The target is a DUF1330 domain-containing protein from Pseudomonadota: MADKPAYILVDVDIHNPEIYEDYKQKVVPIVTAFRGEYIARGGTLDVIQDELWHPTRLVLLKFPSVAQAKAFVNSPEYAPVKQMRLDNSSGTLVIIEGC

The starting binder is a nanobody (VHH): EVQLVESGGGLVQPGGSLRLSCAASGFTFSVTTMYWVRQAPGKGLEWVATITPDGDRIYYVDSVKGRFTISRDNAKKSLYLQMNSLRAEDTAVYYCARLKYPYDSSSSSSGFSIYRGQGTLVTVSS

The predicted pose of the binder on its target:
């Protein structure tokens, strides 16, 4: 059986923009190694309704499966790069099982 | 073209106060997260503060928490930094900044991750 795709949705407020830019460059080859694909990355938002939260910068990644998305998030390769994001931003990351 | 113009720097004694201003043009200010960054003599850029477009989320580097207040006026396309209880280590050139987005079409960018102005000098000295 083919796995359902998975998505990672990130909403992020960037603290130190120069250090965060370094994170943005370092994370791309790791995402690619885990077969992730950027669907949206900080594109302009047209916020229609914000009763639950006010997003400011959204990233949407697609992965072949939830297992693969989790493998990326928990990987030793990502760990030091993940720490750069955690230290230089505030936000939410969620893994979403797709259809 | 993105333009950011900082003002309000000067010489002050320790414990003093200054209010910095930044006039923005060439982009939709009201939907843009804005930053203050600073550069002390002989040092790299240091992030100081972040404010979201609506002003509902604000973040500071630990060394300025409780002393500095970032604010914005979207109608005037202006960003502010109120600096109180100034210390010698706050001496720096202060820059108003925004991120480069994929949709910004400036070919004159230096290749940095941010747009910033020319800066305004704050000197805290006895």
């Amino acid at each position: 059986m083919a796995d359902k795709p998975a998505y990672i949705l990130v909403d992020v407020d960037i603290h130190n923009p120069e250090i965060y830019e370094d994170y943005k460059q370092k994370v791309v080859p790791i995402v690619t190694a885990f077969r992730g694909e950027y669907i949206a990355r900080g594109g302009t938002l047209d916020v229609i309704q914000d009763e639950l939260w006010h997003p400011t910068r959204l990233v949407l990644l697609k992965f072949p499966s939830v297992a693969q998305a989790k493998a990326f998030v928990n990987s030793p390769e990502y760990a030091p790069v993940k720490q750069m994001r955690l230290d230089n931003s505030s936000g939410t990351l969620v893994i979403i099982e797709g259809c | 073209e993105v333009q950011l113009v900082e003002s309000g720097g000067g010489l002050v004694q320790p414990g003093g106060s200054l209010r910095l201003s930044c006039a923005a043009s060439g982009f939709t200010f009201s939907v843009t997260t804005m930053y203050w960054v600073r550069q002390a003599p002989g040092k790299g850029l240091e992030w100081v503060a972040t404010i979201t477009p609506d002003g509902d989320r604000i973040y500071y580097v630990d060394s300025v928490k409780g002393r500095f207040t970032i604010s914005r006026d979207n109608a005037k396309k202006s960003l502010y930094l109120q600096m109180n209880s100034l210390r010698a280590e706050d001496t720096a050139v202060y820059y108003c900044a925004r991120l480069k987005y994929p949709y910004d079409s400036s070919s004159s960018s230096s290749g940095f991750s941010i747009y910033r102005g020319q800066g305004t000098l704050v000197t805290v000295s006895s």

The site spans the target's strand and loop at Asp13–Asn16, a helical surface from Pro17 to Gln25, and stretches at Arg41–Asp46 and His54–Arg57. Numbering is sequential along each chain and follows no antibody scheme. All structures and outcomes here are computed, with no measurements behind them. Each trial is compared with the working design, the best variant so far.

## Trial 1: R57F

Does the R57F variant bind more tightly than the starting design?

Prediction: No, far less tightly. In CDR2, binder Arg57 forms a salt bridge with target Asp13 and a hydrogen bond to the backbone of target His54. Phenylalanine's side chain can make neither, which may explain why the variant has no reliable pose.

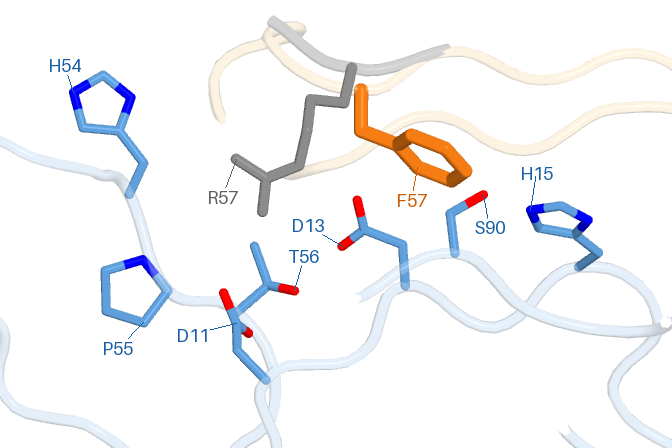
R57F laid onto the earlier pose, with the old side chain gray, the new one orange and target residues, including Asp13 and His54, blue. Each close-up shows one of several predicted models, with close polar atoms joined by dashes; the discussion ignores those that don't recur across predictions.

## Trial 2: Y35N

Should Y35N be avoided?

Prediction: Yes, binding drops sharply. Tyr35 in CDR1 rests against target Ile14 and Pro17. Small, polar asparagine is probably a poor cover for this hydrophobic patch, and the variant cannot be placed with confidence.

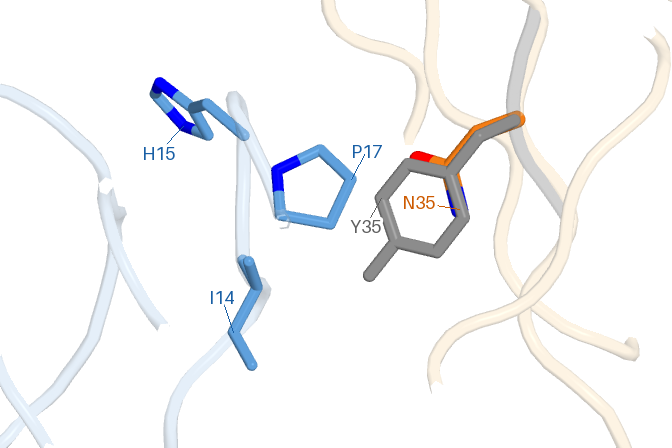
Y35N laid onto the earlier pose, beside target Ile14, His15 and Pro17.

## Trial 3: S113N

What happens to binding if S113N is introduced?

Prediction: It stays about the same. Ser113 in CDR3 grazes target Glu21, whereas asparagine sits against it, and binder Tyr101 gains contact with target Gly43. The added contact brings no clear benefit, so serine stays.

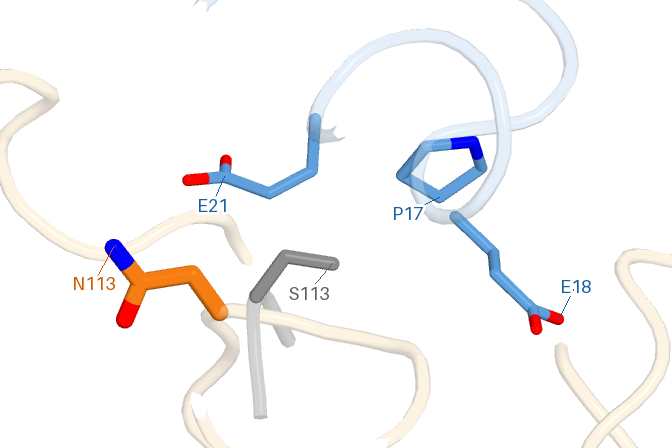
S113N beside target Pro17, Glu18 and Glu21.

## Trial 4: R57Y

Could R57Y weaken the interaction?

Prediction: Yes, it likely weakens it greatly. No dependable pose emerges. Tyrosine has a hydroxyl, but its bulky, uncharged ring seems unable to reproduce arginine's bonds to target Asp13 and His54.

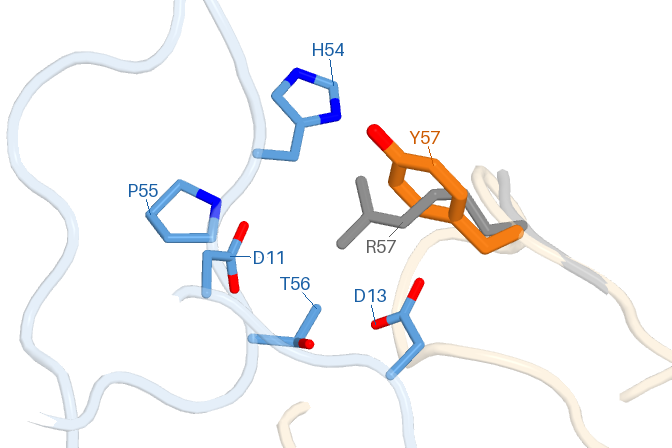
R57Y laid onto the earlier pose, near target Asp13 and His54.

## Trial 5: R57T+I114L

Does R57T+I114L bind more tightly than the working design?

Prediction: No, far less tightly. Threonine replaces the arginine paired with target Asp13, leucine replaces a CDR3 isoleucine that brushes target Pro17, and the pose becomes uncertain. The earlier trials cast suspicion on R57T, but neither mutation is tested alone.

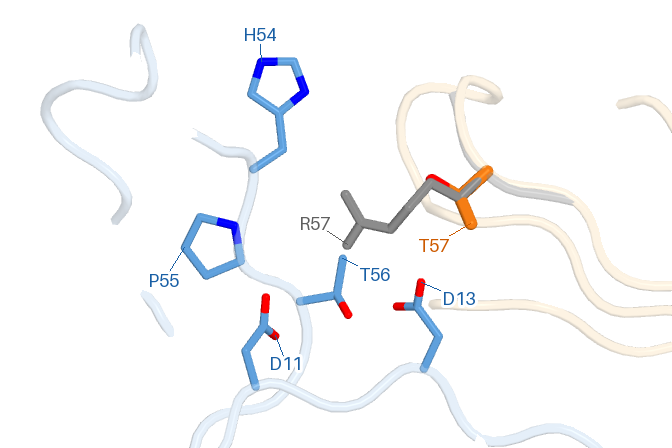
R57T laid onto the earlier pose, near target Asp13 and His54.

## Trial 6: D56H

Should D56H be avoided?

Prediction: Not necessarily; it is roughly neutral. Asp56 in CDR2 hydrogen-bonds to target His54, while the new histidine finds no lasting partner. That bond appears dispensable, though the mutation is not kept.

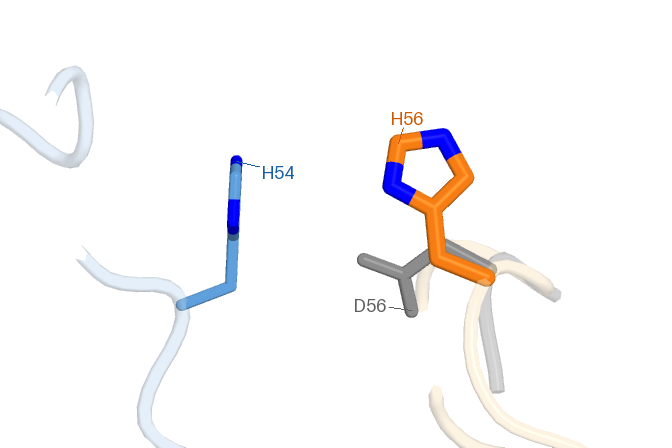
D56H beside target His54.

## Trial 7: R57H

Suppose R57H is introduced. What happens to binding?

Prediction: It holds about steady. Histidine trades the salt bridge for a hydrogen bond to target Asp13, and binder positions 56 and 57 both lose their bonds to target His54. This suggests that a polar link to Asp13 is what matters most here. The working design keeps arginine.

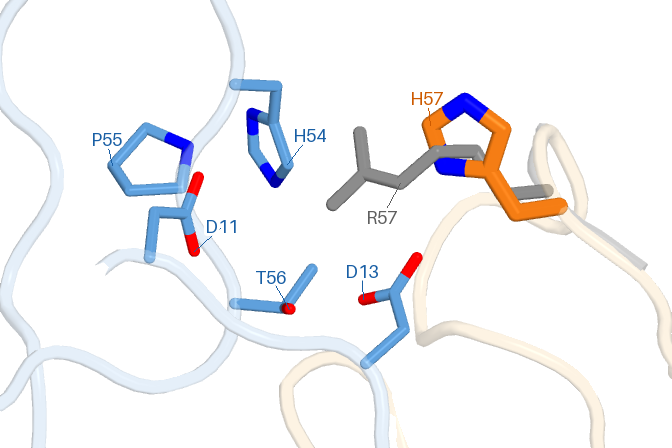
R57H near target Asp13 and His54.

## Trial 8: D54S+L99D

Could D54S+L99D weaken the interaction?

Prediction: Unlikely; it should strengthen it. In CDR2, D54S removes a negative charge near target Asp50, leaving a serine with no stable contact. In CDR3, Leu99 only skims target Ile14 and Pro17, whereas aspartate forms a salt bridge with target Lys24, despite the like charge of target Glu21 nearby. Reduced repulsion, the new bridge or both could be responsible. Both mutations enter the working design.

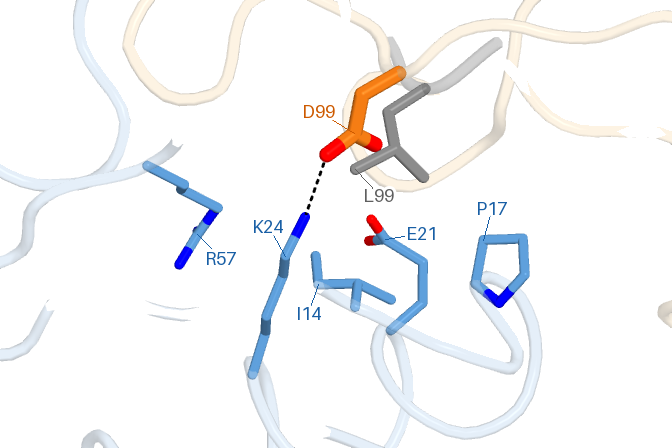
L99D among target Ile14, Pro17, Glu21 and Lys24.

## Trial 9: D99E

Does the D99E variant bind more tightly than the working design?

Prediction: Yes, more tightly. Glutamate keeps the bridge to target Lys24 and adds a salt bridge and packing with target Arg57, probably through its longer reach. This apparently outweighs its continued closeness to target Glu21 and the contacts lost by binder Asp56 and Pro102 with target His54 and Gly42, respectively. D99E is carried forward.

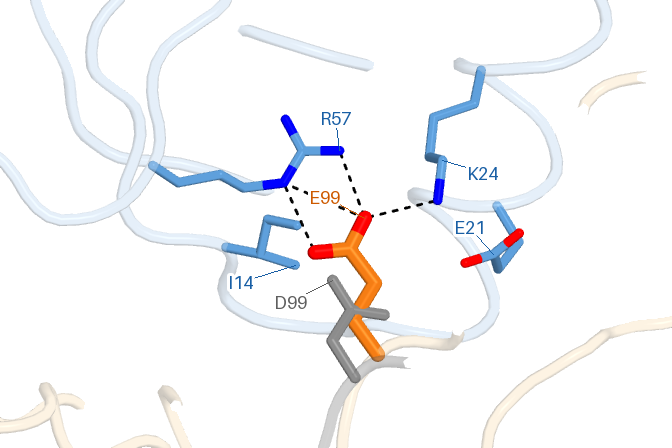
D99E among target Glu21, Lys24 and Arg57.

## Trial 10: S109P

Should S109P be avoided?

Prediction: Yes, binding drops. Neither residue at this CDR3 position holds a contact with the target, but binder Glu99 loses its packing against target Arg57. Proline restricts the backbone, so it may act indirectly by reshaping the loop.

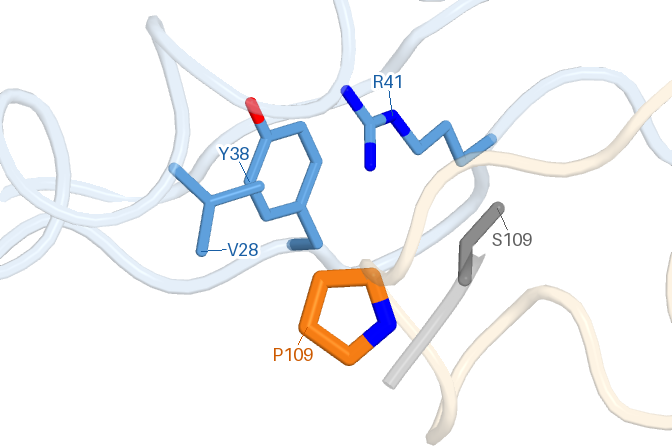
S109P with target Val28, Tyr38 and Arg41, the old binder laid onto the new pose.

## Trial 11: Y103D

What happens to binding with Y103D?

Prediction: It changes little. In the working design, CDR3's Tyr103 only grazes target Tyr38 and Arg41, and aspartate makes no persistent contact. Hydrogen bonds appear from binder Asp56 to target His54 and from the binder's Ser113 backbone to target Glu18, without evident gain. Tyrosine stays.

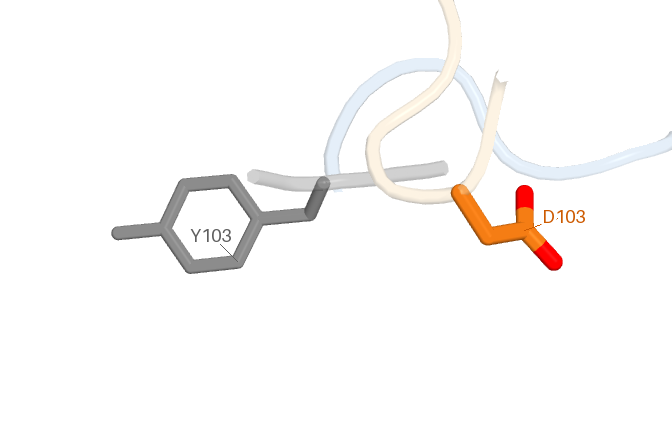
Y103D, the old binder laid onto the new pose, with no target residue close enough to draw.

## Trial 12: Y35L

Could Y35L weaken the interaction?

Prediction: Yes, it likely does. Leucine still meets target Pro17 but loses Ile14, and binder Thr50 loses its bond to the backbone of target His15. Binder Val37 and Glu99 gain contacts with the patch, apparently without compensating. Together with Y35N, this suggests a need for a broad ring as well as hydrophobicity.

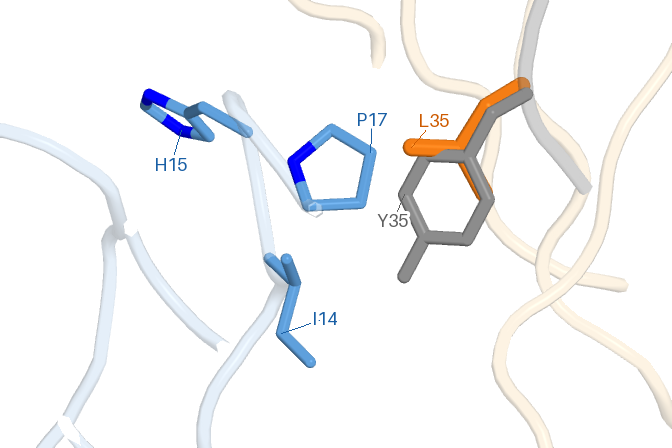
Y35L beside target Ile14, His15 and Pro17.

## Trial 13: F112P

Does the F112P variant bind more tightly than the working design?

Prediction: No, about as tightly. Phe112 in CDR3 hardly reaches target Glu21, and proline has no regular partner. Binder Trp47 and Glu99 lose packing with target Pro17 and Arg57, respectively. The contacts do not explain why this proline is tolerated when S109P is not. Phenylalanine stays.

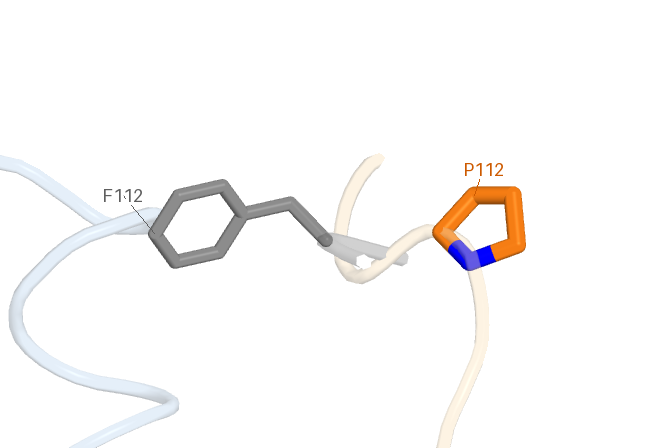
F112P, the old binder laid onto the new pose, with no target residue near enough to show.

## Trial 14: R57S

Should R57S be avoided?

Prediction: Yes, binding falls. Serine gives up arginine's bonds to target Asp13 and His54 and merely brushes Asp13, probably being too short to bond as histidine does. New contacts from the binder's Tyr101 backbone to target Lys24 and from binder Pro102 to target Gly42 do not make up the difference.

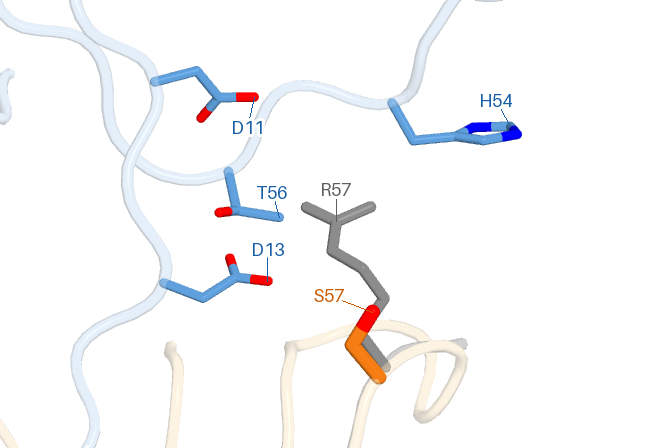
R57S near target Asp13 and His54.

## Trial 15: R57Y

What happens to binding if R57Y is introduced now that the binder carries Ser54 and Glu99?

Prediction: It decreases steeply. Arginine's links to target Asp13 and His54 are removed and, as in trial 4, no reliable pose results. The gains elsewhere do not rescue tyrosine.

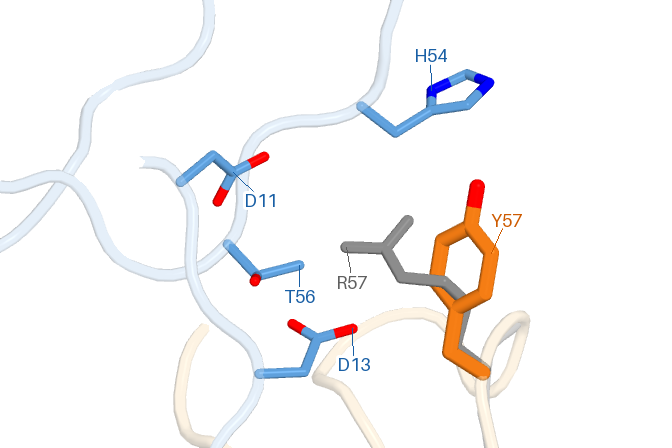
R57Y near target Asp13, His54 and Thr56.

## Trial 16: Y59F

Could Y59F weaken the interaction?

Prediction: Yes, it likely weakens it. The ring at this CDR2 position still lies against target Asp13, His15 and Ser90, but the hydrogen bond to Asp13 disappears. Since only the hydroxyl is removed, losing that bond is the probable cause.

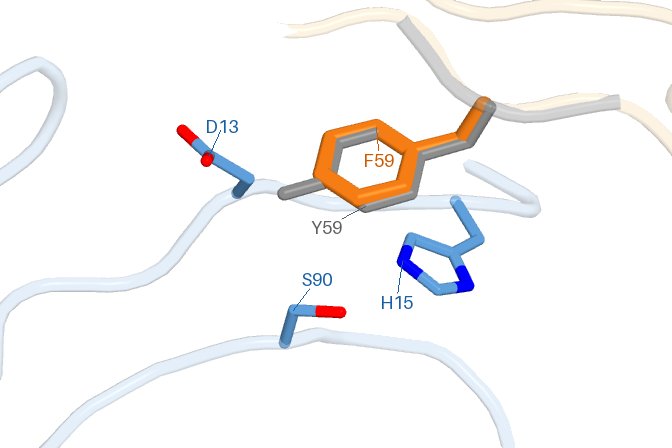
Y59F beside target Asp13, His15 and Ser90.

## Trial 17: V31K

Does the V31K variant bind more tightly than the working design?

Prediction: Yes, more tightly. Val31 in CDR1 scarcely meets target Thr44 and Leu45. Lysine lies along that target loop, resting on Thr44, hydrogen-bonding to the Leu45 backbone and forming a salt bridge with Asp46. Its length and charge both seem to suit the loop. The binder's Lys100 backbone also gains a bond to target Lys24. V31K is kept.

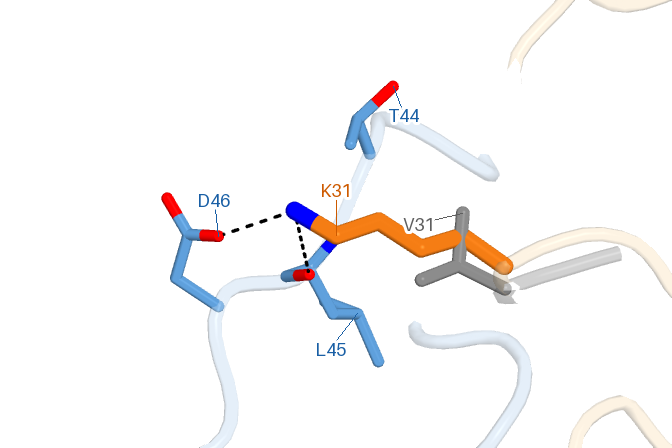
V31K beside target Thr44, Leu45 and Asp46.

## What the predictions favor

The best design overall carries V31K+D54S+L99E: EVQLVESGGGLVQPGGSLRLSCAASGFTFSKTTMYWVRQAPGKGLEWVATITPSGDRIYYVDSVKGRFTISRDNAKKSLYLQMNSLRAEDTAVYYCAREKYPYDSSSSSSGFSIYRGQGTLVTVSS

It is predicted to bind far better than the starting design, with moderate confidence in its modelled interface.

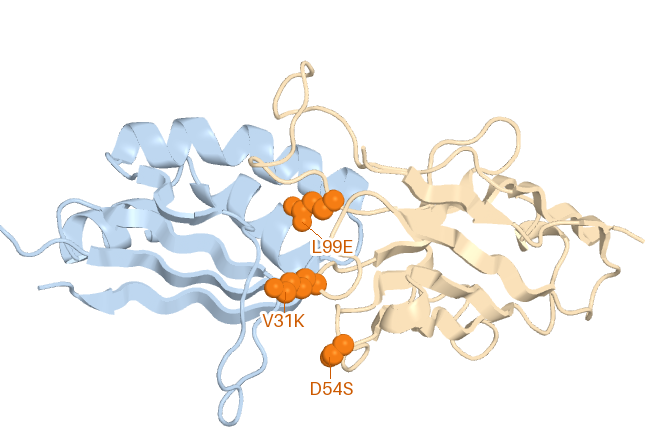
The whole final complex, with the target pale blue, the binder pale orange and side chains that differ from the start as orange spheres.

The predictions favor polar partners for target Asp13: tyrosine at binder position 59 and arginine at 57, where histidine does about as well in the starting design. They also favor tyrosine at binder position 35, covering target Ile14 and Pro17. Binder Trp47 and Thr50 bond to the target backbone nearby, though no trial mutates them.

Around this core, long side chains of complementary charge fare best: binder Lys31 for target Asp46, and binder Glu99 for target Lys24 and Arg57. An uncharged binder residue 54 may help near target Asp50, but that mutation is never isolated.

The mutations tried at binder positions 56, 103, 112 and 113 make little predicted difference. The predictions argue against phenylalanine, tyrosine, serine and probably threonine at binder position 57, asparagine or leucine at 35, loss of the hydroxyl at 59, and proline at 109.